Engineer: The target is a DUF2384 domain-containing protein from Pseudomonas: MRAKAYRSYRSRLEVIVRIPSTASDHEIHAMIRIGFPTYSLESFLEYCSASLLDCRGIIFPVMRDENVLRGQRLSKNDSAQLFRLAHIIALTEVIFGNDDKARRWLTAPKEGFSGATPIAMLSTIQGAQAVEQMLIQAVEGISF

The starting nanobody, numbered sequentially, is: EVQLVESGGGLVQAGGSLRLSCVASGITLSGRLIAWYRQPPGNERDWVATIFKTMEFYADSVKGRFTVSRDNAKNTLYLQMNSLEPEDTATYYCWDFRGGIWGQGTLVTVSS

Here is the predicted structure of the unmutated complex.
């Protein structure tokens, strides 16, 4: 990822889930292990609503009572899932350079996913990896 | 002190309806991320529905049958449950994500 594209990606990530754009990759890893504060989830939900993205089945089914025992932070697993969603959304927005194009791409069925949408694929780690690979292949096809 | 008090549970036949209430004190529910969870007898708590501002989210098992809503004037969260099934039998709880508190729960029993 080019330096300008990486800065844009980090800016998007900060908007979506409140991860400071100055945080290192190591610090982001630590934030996931400790658990994101609940306002990161609130920010994500507001972002999905404003962007017309369907967040419905991705976050809440994995939020069990033991996963939120501390009340102020998400569990490590919920935080990893939240980050996975935010990561792919931010990456897609940078690649397409336009929020509407990114939304349309994320919500359109893909033959490469047997008719599933990229957003639906994000419910599993393997699905998110497949979506990221498709995005990377799209970028690698660009030449000047 | 912050409290959430659920009510409206009871015994109902399959196909019936109930409306649960969660009355809050010590916090204002308006705009907050609040959810309904349920605990079937002998099982873990399961997520049912969430409201955040004007957004509503539902578990697949209750979508189309349950509706979450909020009355800000009464500081009350509601769960309208229609077309009830025996597998909906559980103690129902409301949960405030920011405060990390549970209500006392209200028992719903759905008989066949």
């Amino acid at each position: 990822m080019r330096a300008k594209a990486y800065r844009s990606y980090r800016s998007r990530l900060e908007v979506i889930v409140r991860i400071p754009s100055t945080a290192s990759d190591h610090e982001i890893h630590a934030m996931i292990r400790i658990g994101f504060p609940t306002y990161s989830l609130e920010s994500f939900l507001e972002y999905c609503s404003a962007s017309l993205l369907d967040c419905r089945g991705i976050i809440f089914p994995v939020m069990r009572d033991e996963n939120v025992l501390r009340g102020q932070r998400l569990s490590k697993n919920d935080s990893a899932q939240l980050f996975r969603l935010a990561h792919i959304i931010a990456l897609t927005e940078v690649i397409f350079g336009n929020d509407d194009k990114a939304r349309r791409w994320l919500t359109a069925p893909k033959e490469g996913f047997s008719g599933a949408t990229p957003i639906a694929m994000l419910s599993t780690i393997q699905g998110a990896q497949a979506v990221e690979q498709m995005l990377i292949q799209a970028v690698e096809g660009i030449s000047f | 002190e912050v409290q959430l008090v659920e009510s409206g549970g009871g015994l109902v036949q399959a196909g019936g309806s109930l409306r649960l209430s969660c009355v809050a004190s010590g916090i204002t529910l308006s705009g907050r991320l609040i959810a309904w969870y349920r605990q079937p007898p002998g099982n873990e708590r399961d997520w049912v529905a969430t409201i955040f501002k004007t957004m509503e989210f539902y578990a697949d098992s209750v979508k189309g049958r349950f509706t979450v809503s909020r009355d800000n004037a009464k500081n009350t969260l509601y769960l309208q449950m229609n077309s009830l099934e025996p597998e909906d039998t559980a103690t129902y709880y409301c949960w405030d994500f920011r405060g990390g508190i549970w209500g006392q729960g209200t028992l719903v029993t759905v008989s066949s």

Analyst: Every structure and binding outcome here is predicted by a model, not measured.

Engineer: The first step makes the binder mutations Leu33→Arg in CDR1 and Gly100→His in CDR3. Leu33 rests against target Leu41, Glu42 and Leu45, while Gly100 has no steady contact. What happens?

Analyst: The calculation strongly disfavors the pair and cannot place the binder reliably. A charge beside two leucines is probably costly, though His100 may contribute.

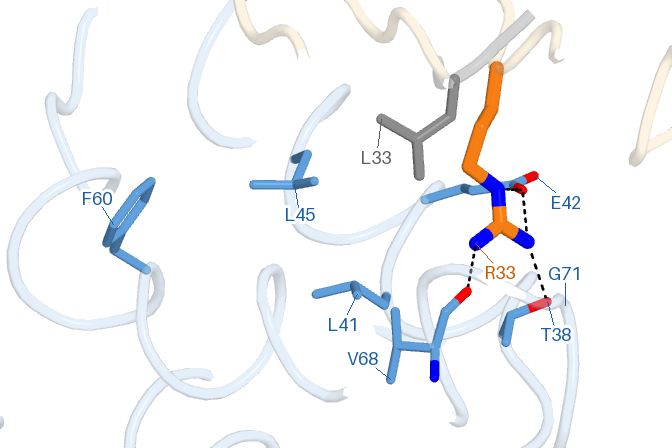
Leu33→Arg near target Leu41, Glu42 and Leu45, with the old side chain gray, the new one orange and target residues blue. These views use one predicted model apiece and draw its polar contacts as dashes; the text counts only contacts that most of the models share.

Engineer: What about Leu33→Phe with Arg98→Asn? Arg98, in CDR3, only grazes target Thr38, Glu42 and Gln72.

Analyst: That is far inferior by the score, with no dependable pose. Either the added bulk or the lost charge could be responsible.

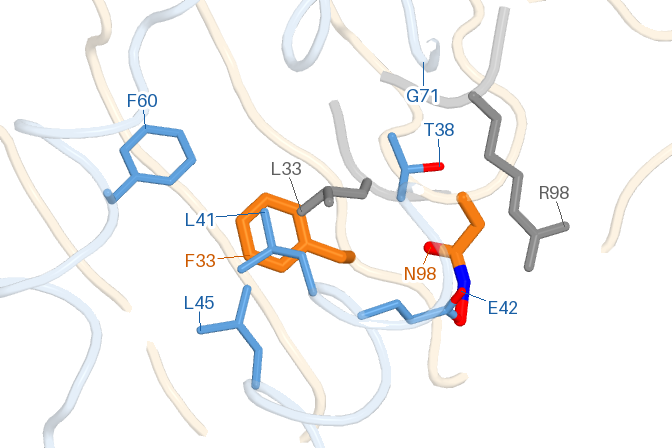
Leu33→Phe and Arg98→Asn near target Thr38, Leu41, Glu42 and Leu45.

Engineer: Next come Ile34→Met in CDR1 and Thr54→Ser in CDR2, where neither residue steadily touches the target.

Analyst: This variant is superior by the score and becomes the working design. The new residues make no steady contact either, so contacts don't explain the gain.

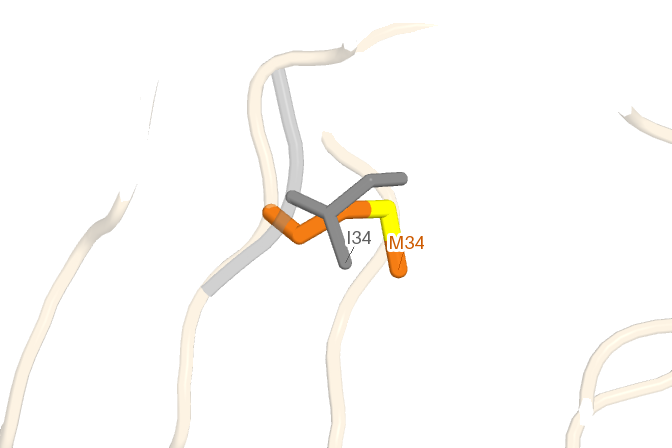
Ile34→Met, with no target residue close enough to draw.

Engineer: And Phe97→Gln with Arg98→Tyr, in CDR3? Phe97 now lies against target Thr38 and Met63, its backbone hydrogen-bonded to Thr38, while Arg98 forms a salt bridge with target Glu42.

Analyst: The pair is heavily disfavored, and its placement is uncertain. Giving up an aromatic contact and a charge pair together is probably too costly.

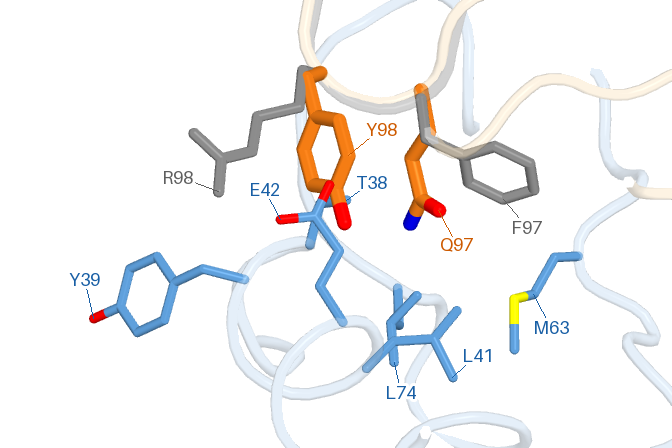
Phe97→Gln and Arg98→Tyr, overlaid on the earlier pose near target Thr38, Glu42 and Met63.

Engineer: How about Leu33→Trp with Trp95→Asp? Leu33 touches target Leu41 and Glu42, and Trp95, in CDR3, currently has no steady partner.

Analyst: By the score it is far inferior, and no clear pose emerges. Tryptophan may crowd this arrangement, or aspartate may unsettle the base of CDR3.

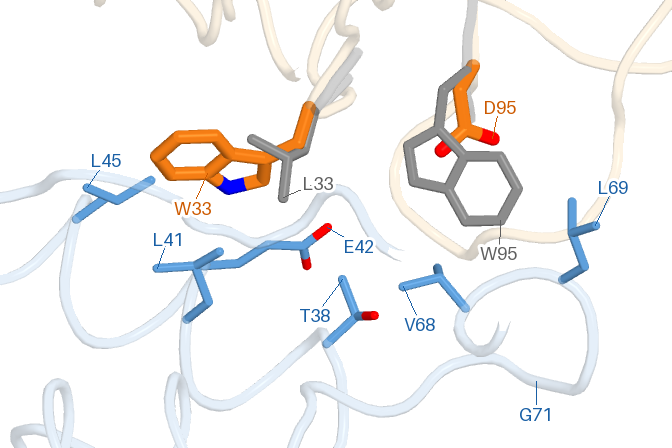
Leu33→Trp and Trp95→Asp, overlaid on the earlier pose near target Leu41, Leu45 and Val68.

Engineer: Then Phe52→Thr with Arg98→Tyr? Phe52, in CDR2, covers target Glu42, Leu45 and Glu46, and Arg98 pairs with that same Glu42.

Analyst: The calculation disfavors this sharply and finds no reliable placement. Threonine likely covers too little of the helix, and tyrosine cannot supply arginine's charge.

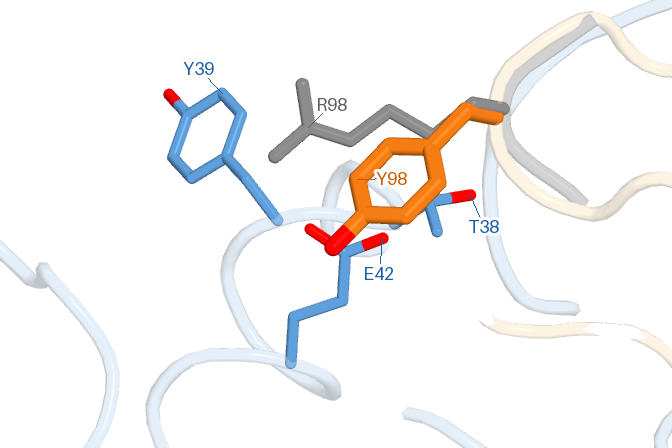
Arg98→Tyr, overlaid on the earlier pose near target Thr38, Tyr39 and Glu42.

Engineer: What of Phe52→Tyr with Phe57→Arg, both in CDR2? Phe52 sits on that helix, and Phe57 touches target Leu45 and Arg56.

Analyst: The result is far inferior by the score, without a trustworthy pose. The new arginine may repel target Arg56, though the tyrosine's effect can't be separated out.

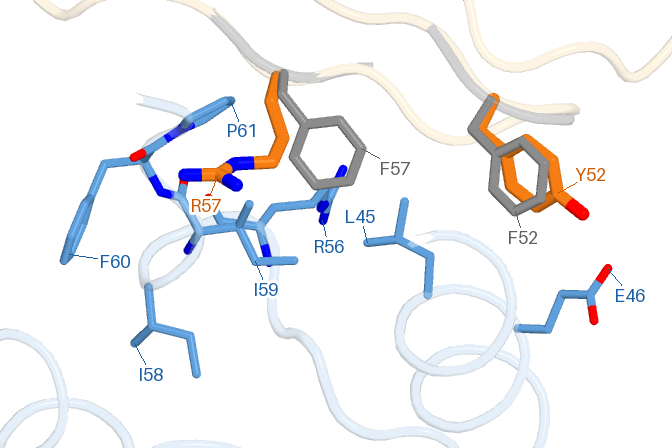
Phe52→Tyr and Phe57→Arg, overlaid on the earlier pose near target Leu45, Glu46 and Arg56.

Engineer: Now Leu33→Phe with Glu56→Leu. Leu33 touches target Leu41 and Glu42, while Glu56, in CDR2, has no steady contact.

Analyst: The calculation strongly favors this, and it becomes the working design. Phe33 keeps both contacts and adds target Leu45, Ile59 and Met63, while Leu56 has no steady partner. The pose shifts: framework Tyr37 and Trp47 gain target Leu69 and Met63 respectively, Trp95 hydrogen-bonds to the Leu69 backbone, and Phe57 leaves target Leu45. The ring probably fills a hydrophobic patch that leucine cannot span. Its earlier loss alongside Arg98→Asn suggests that the accompanying residues matter.

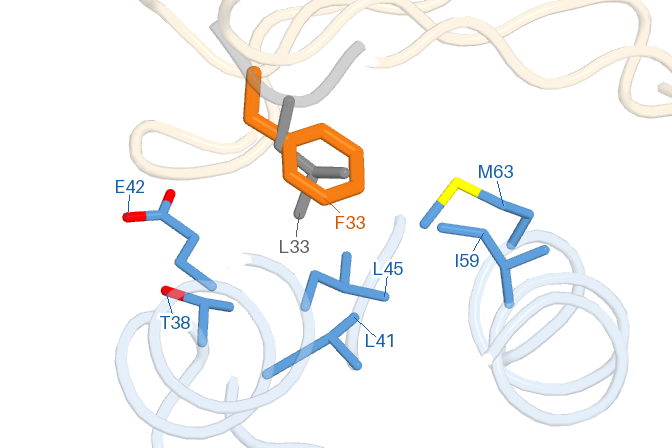
Leu33→Phe among target Leu41, Leu45, Ile59 and Met63.

Engineer: From there, what do Phe33→Asn and Phe57→Tyr do? Phe33 occupies that patch, and Phe57 now touches target Ile59.

Analyst: They are strongly disfavored, leaving the pose unresolved. Both add polarity against hydrophobic surface, and I suspect the small asparagine most.

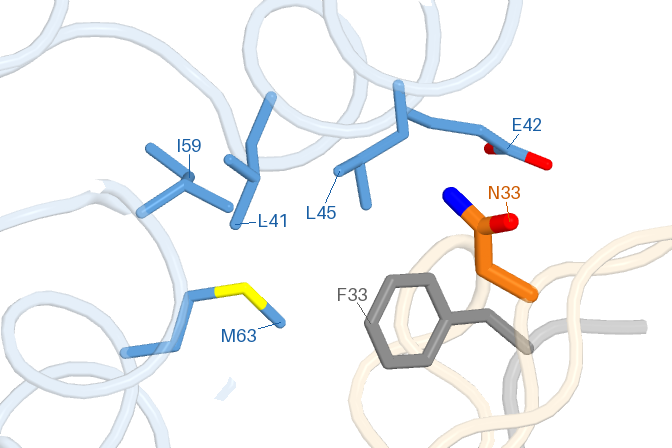
Phe33→Asn among target Leu41, Leu45, Ile59 and Met63.

Engineer: And Gly99→Leu with Gly100→Asp? Both CDR3 glycines brush target Gly71, and Gly100 also brushes target Leu69.

Analyst: That variant is far inferior by the score and cannot be placed with confidence. The loop may need glycine's flexibility, or tolerate a charge poorly.

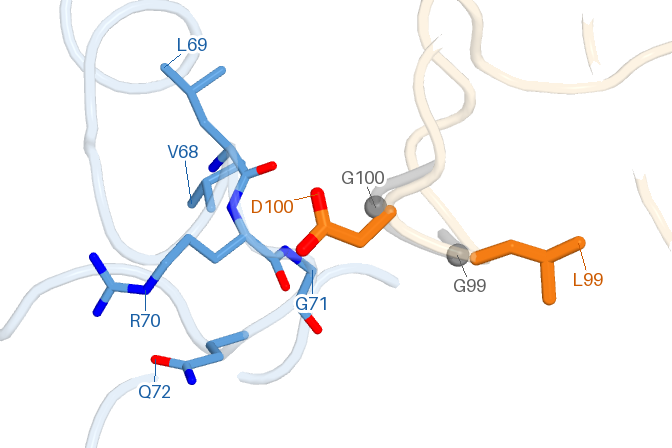
Gly99→Leu and Gly100→Asp, overlaid on the earlier pose near target Leu69, Arg70 and Gly71.

Engineer: Suppose Gly99→Leu, beside target Gly71, comes instead with Phe33→Trp in the hydrophobic patch?

Analyst: The score is about level, so the working design stays. Trp33 meets the same residues as phenylalanine and Leu99 still skims Gly71, though binder Met55 loses target Ser49. This pose apparently accepts a larger ring, and Asp100 becomes the likelier cause of the previous loss.

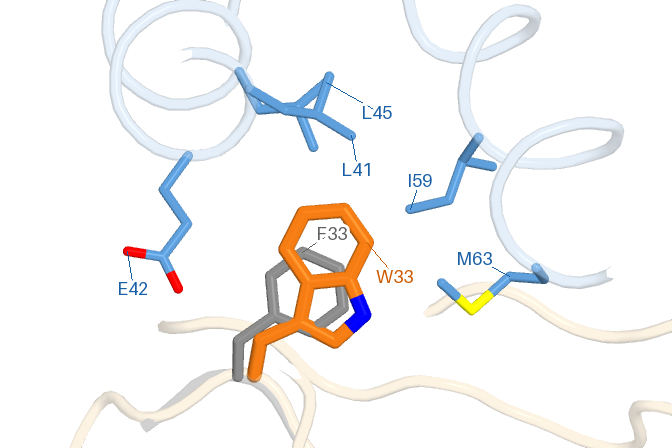
Phe33→Trp among target Leu41, Leu45, Ile59 and Met63.

Engineer: Next are Ser30→Lys and Phe33→Leu. Ser30, in CDR1, has no steady contact, while Phe33 spans the patch.

Analyst: This is inferior by the score. Lys30 finds no partner, and Leu33 keeps target Leu41, Glu42 and Leu45 but misses Ile59 and Met63. The pose shifts, bringing binder Thr50 and Phe57 onto target Phe60 and undoing the gains at Tyr37 and Trp47. Since Leu56 is still present, the ring seems to be what holds the favored pose.

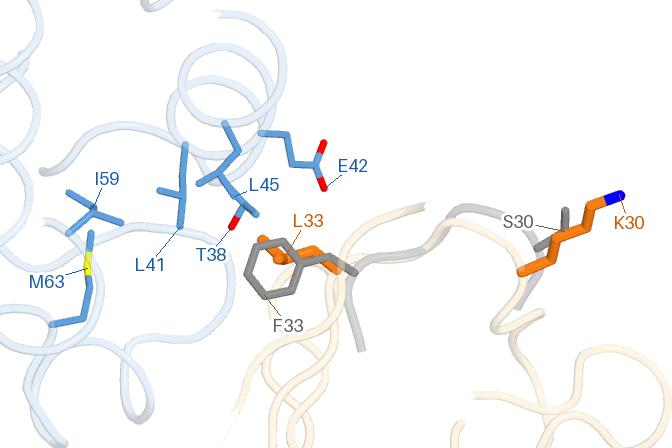
Ser30→Lys and Phe33→Leu, with target Leu41, Leu45, Ile59 and Met63.

Engineer: What about Trp95→Met with Arg98→Asn? Trp95 contacts target Met63, Val68 and Leu69, bonding to the Leu69 backbone, and Arg98 bridges to target Glu42.

Analyst: The calculation disfavors it by a wide margin. Met95 touches only Leu69, without the hydrogen bond. Asn98 hydrogen-bonds to Glu42 and makes a backbone hydrogen bond with target Gln72, but these apparently cannot replace the lost packing and salt bridge.

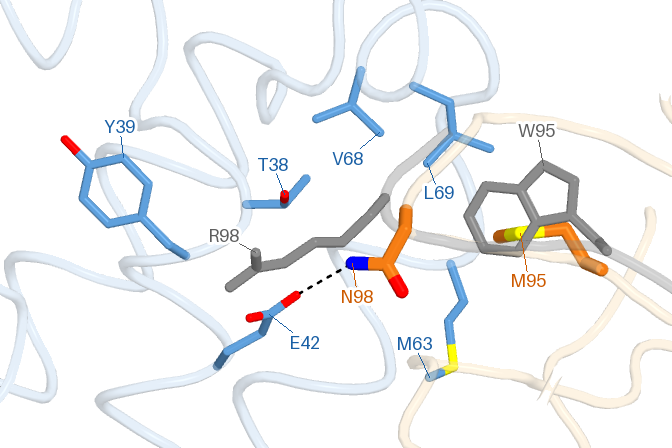
Trp95→Met and Arg98→Asn near target Glu42, Met63, Val68 and Leu69.

Engineer: And Phe57→Ile with Arg98→His, changing the residues that meet target Ile59 and Glu42?

Analyst: By the score, that is far inferior. Ile57 touches target Arg56, Ile59 and Phe60, His98 hydrogen-bonds to Glu42, and binder Met55 loses target Ser49. Histidine is mostly neutral, so the missing salt bridge may outweigh the extra contacts.

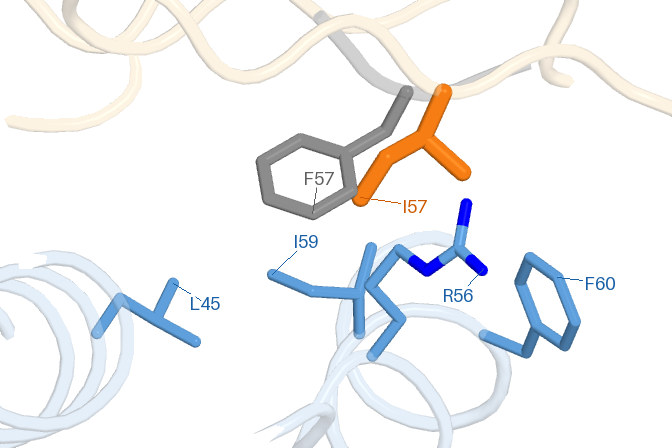
Phe57→Ile near target Arg56, Ile59 and Phe60.

Engineer: How do Met55→Tyr and Gly99→Leu fare? Met55, in CDR2, lies along target Leu45, Glu46 and Ser49, and Gly99 grazes target Gly71.

Analyst: They are heavily disfavored. Tyr55 keeps Ser49 but trades Leu45 and Glu46 for target Arg56, while Leu99 only grazes Gly71 and binder Phe97 gains target Val62. Leu99 seemed tolerated earlier, so the rigid tyrosine probably fits the helix less well than flexible methionine.

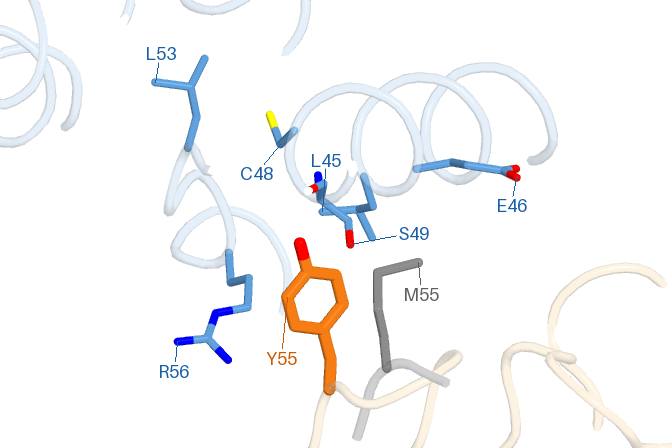
Met55→Tyr near target Leu45, Glu46, Ser49 and Arg56.

Engineer: Then Ser30→Asp with Phe33→Leu? Ser30 still has no partner, and Phe33 fills the patch.

Analyst: The calculation disfavors it. Asp30 makes no steady contact, and Leu33 reaches only target Leu41 and Leu45. The pose shifts again, with binder Tyr37 losing target Leu69 and binder Trp47 losing target Met63. Opposite charges at position 30 give similar outcomes, which points to the missing ring.

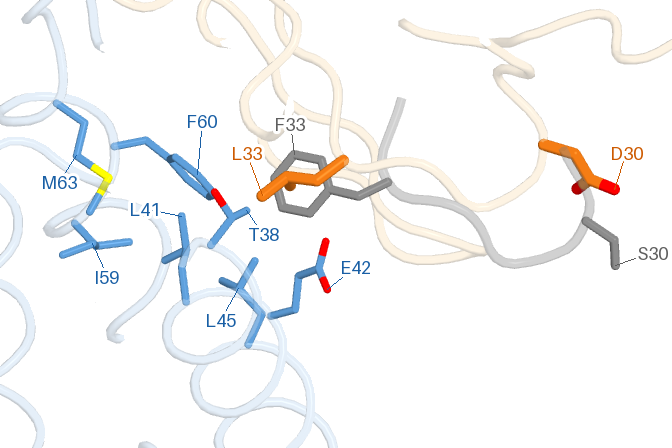
Ser30→Asp and Phe33→Leu, with target Leu41, Leu45, Ile59 and Met63.

Engineer: What about Phe57→Tyr with Arg98→Trp? Phe57 rests on target Ile59, and Arg98 pairs with target Glu42.

Analyst: The pair is far inferior by the score, with no reliable pose. Losing the charge is again plausible as a cause, though a hydroxyl near Ile59 could also hurt.

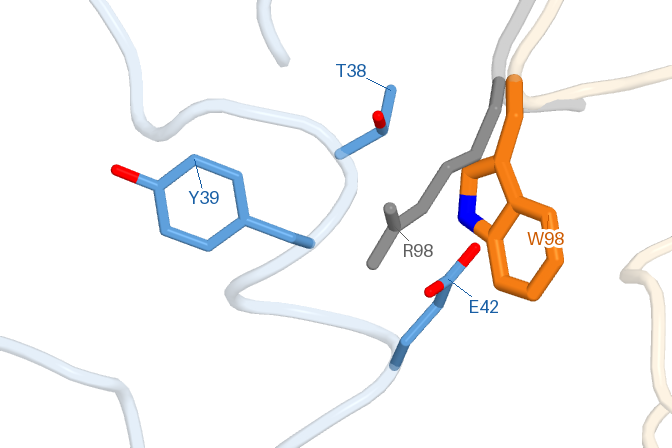
Arg98→Trp, overlaid on the earlier pose near target Thr38, Tyr39 and Glu42.

Engineer: Which design is best overall?

Analyst: The one carrying Leu33→Phe, Ile34→Met, Thr54→Ser and Glu56→Leu. It is far superior to the start by the score, with a confidently predicted interface: EVQLVESGGGLVQAGGSLRLSCVASGITLSGRFMAWYRQPPGNERDWVATIFKSMLFYADSVKGRFTVSRDNAKNTLYLQMNSLEPEDTATYYCWDFRGGIWGQGTLVTVSS

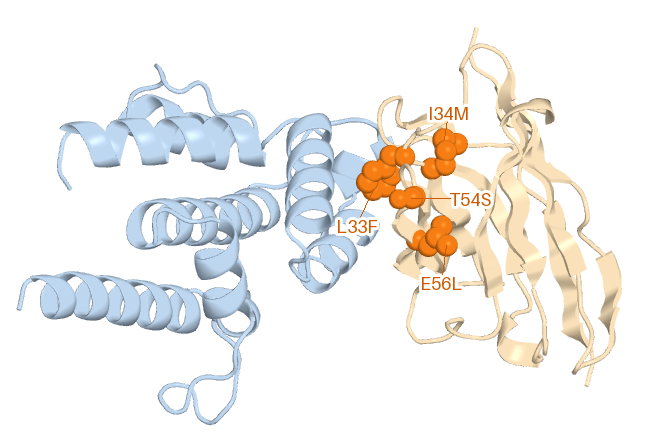
The final complex, with the target pale blue, the binder pale orange and side chains that differ from the start as orange spheres.

Engineer: So what does this target want from a binder?

Analyst: The predictions favor an aromatic ring at binder position 33, phenylalanine or apparently tryptophan, spanning target Leu41, Leu45, Ile59 and Met63. Binder Trp95 and Phe97 extend that cover over target Met63 and Val68, with Phe57 on target Ile59. Binder Phe52 and flexible Met55 lie along the helix bearing target Leu45. The framework takes part too: Trp47 meets target Phe60 and Met63, while Tyr37 and Trp102 hydrogen-bond to the target backbone.

Around this hydrophobic core, the favored design pairs binder Arg98, Lys53 and Asp46 with target Glu42, Glu46 and Arg64 respectively. Every variant that replaces Arg98 is strongly disfavored. The predictions also argue against small or charged residues at 33, tyrosine at 55, aspartate at 100, and replacing the rings at 52, 57, 95 or 97. Because every step pairs two mutations, each of these single-position preferences remains an inference.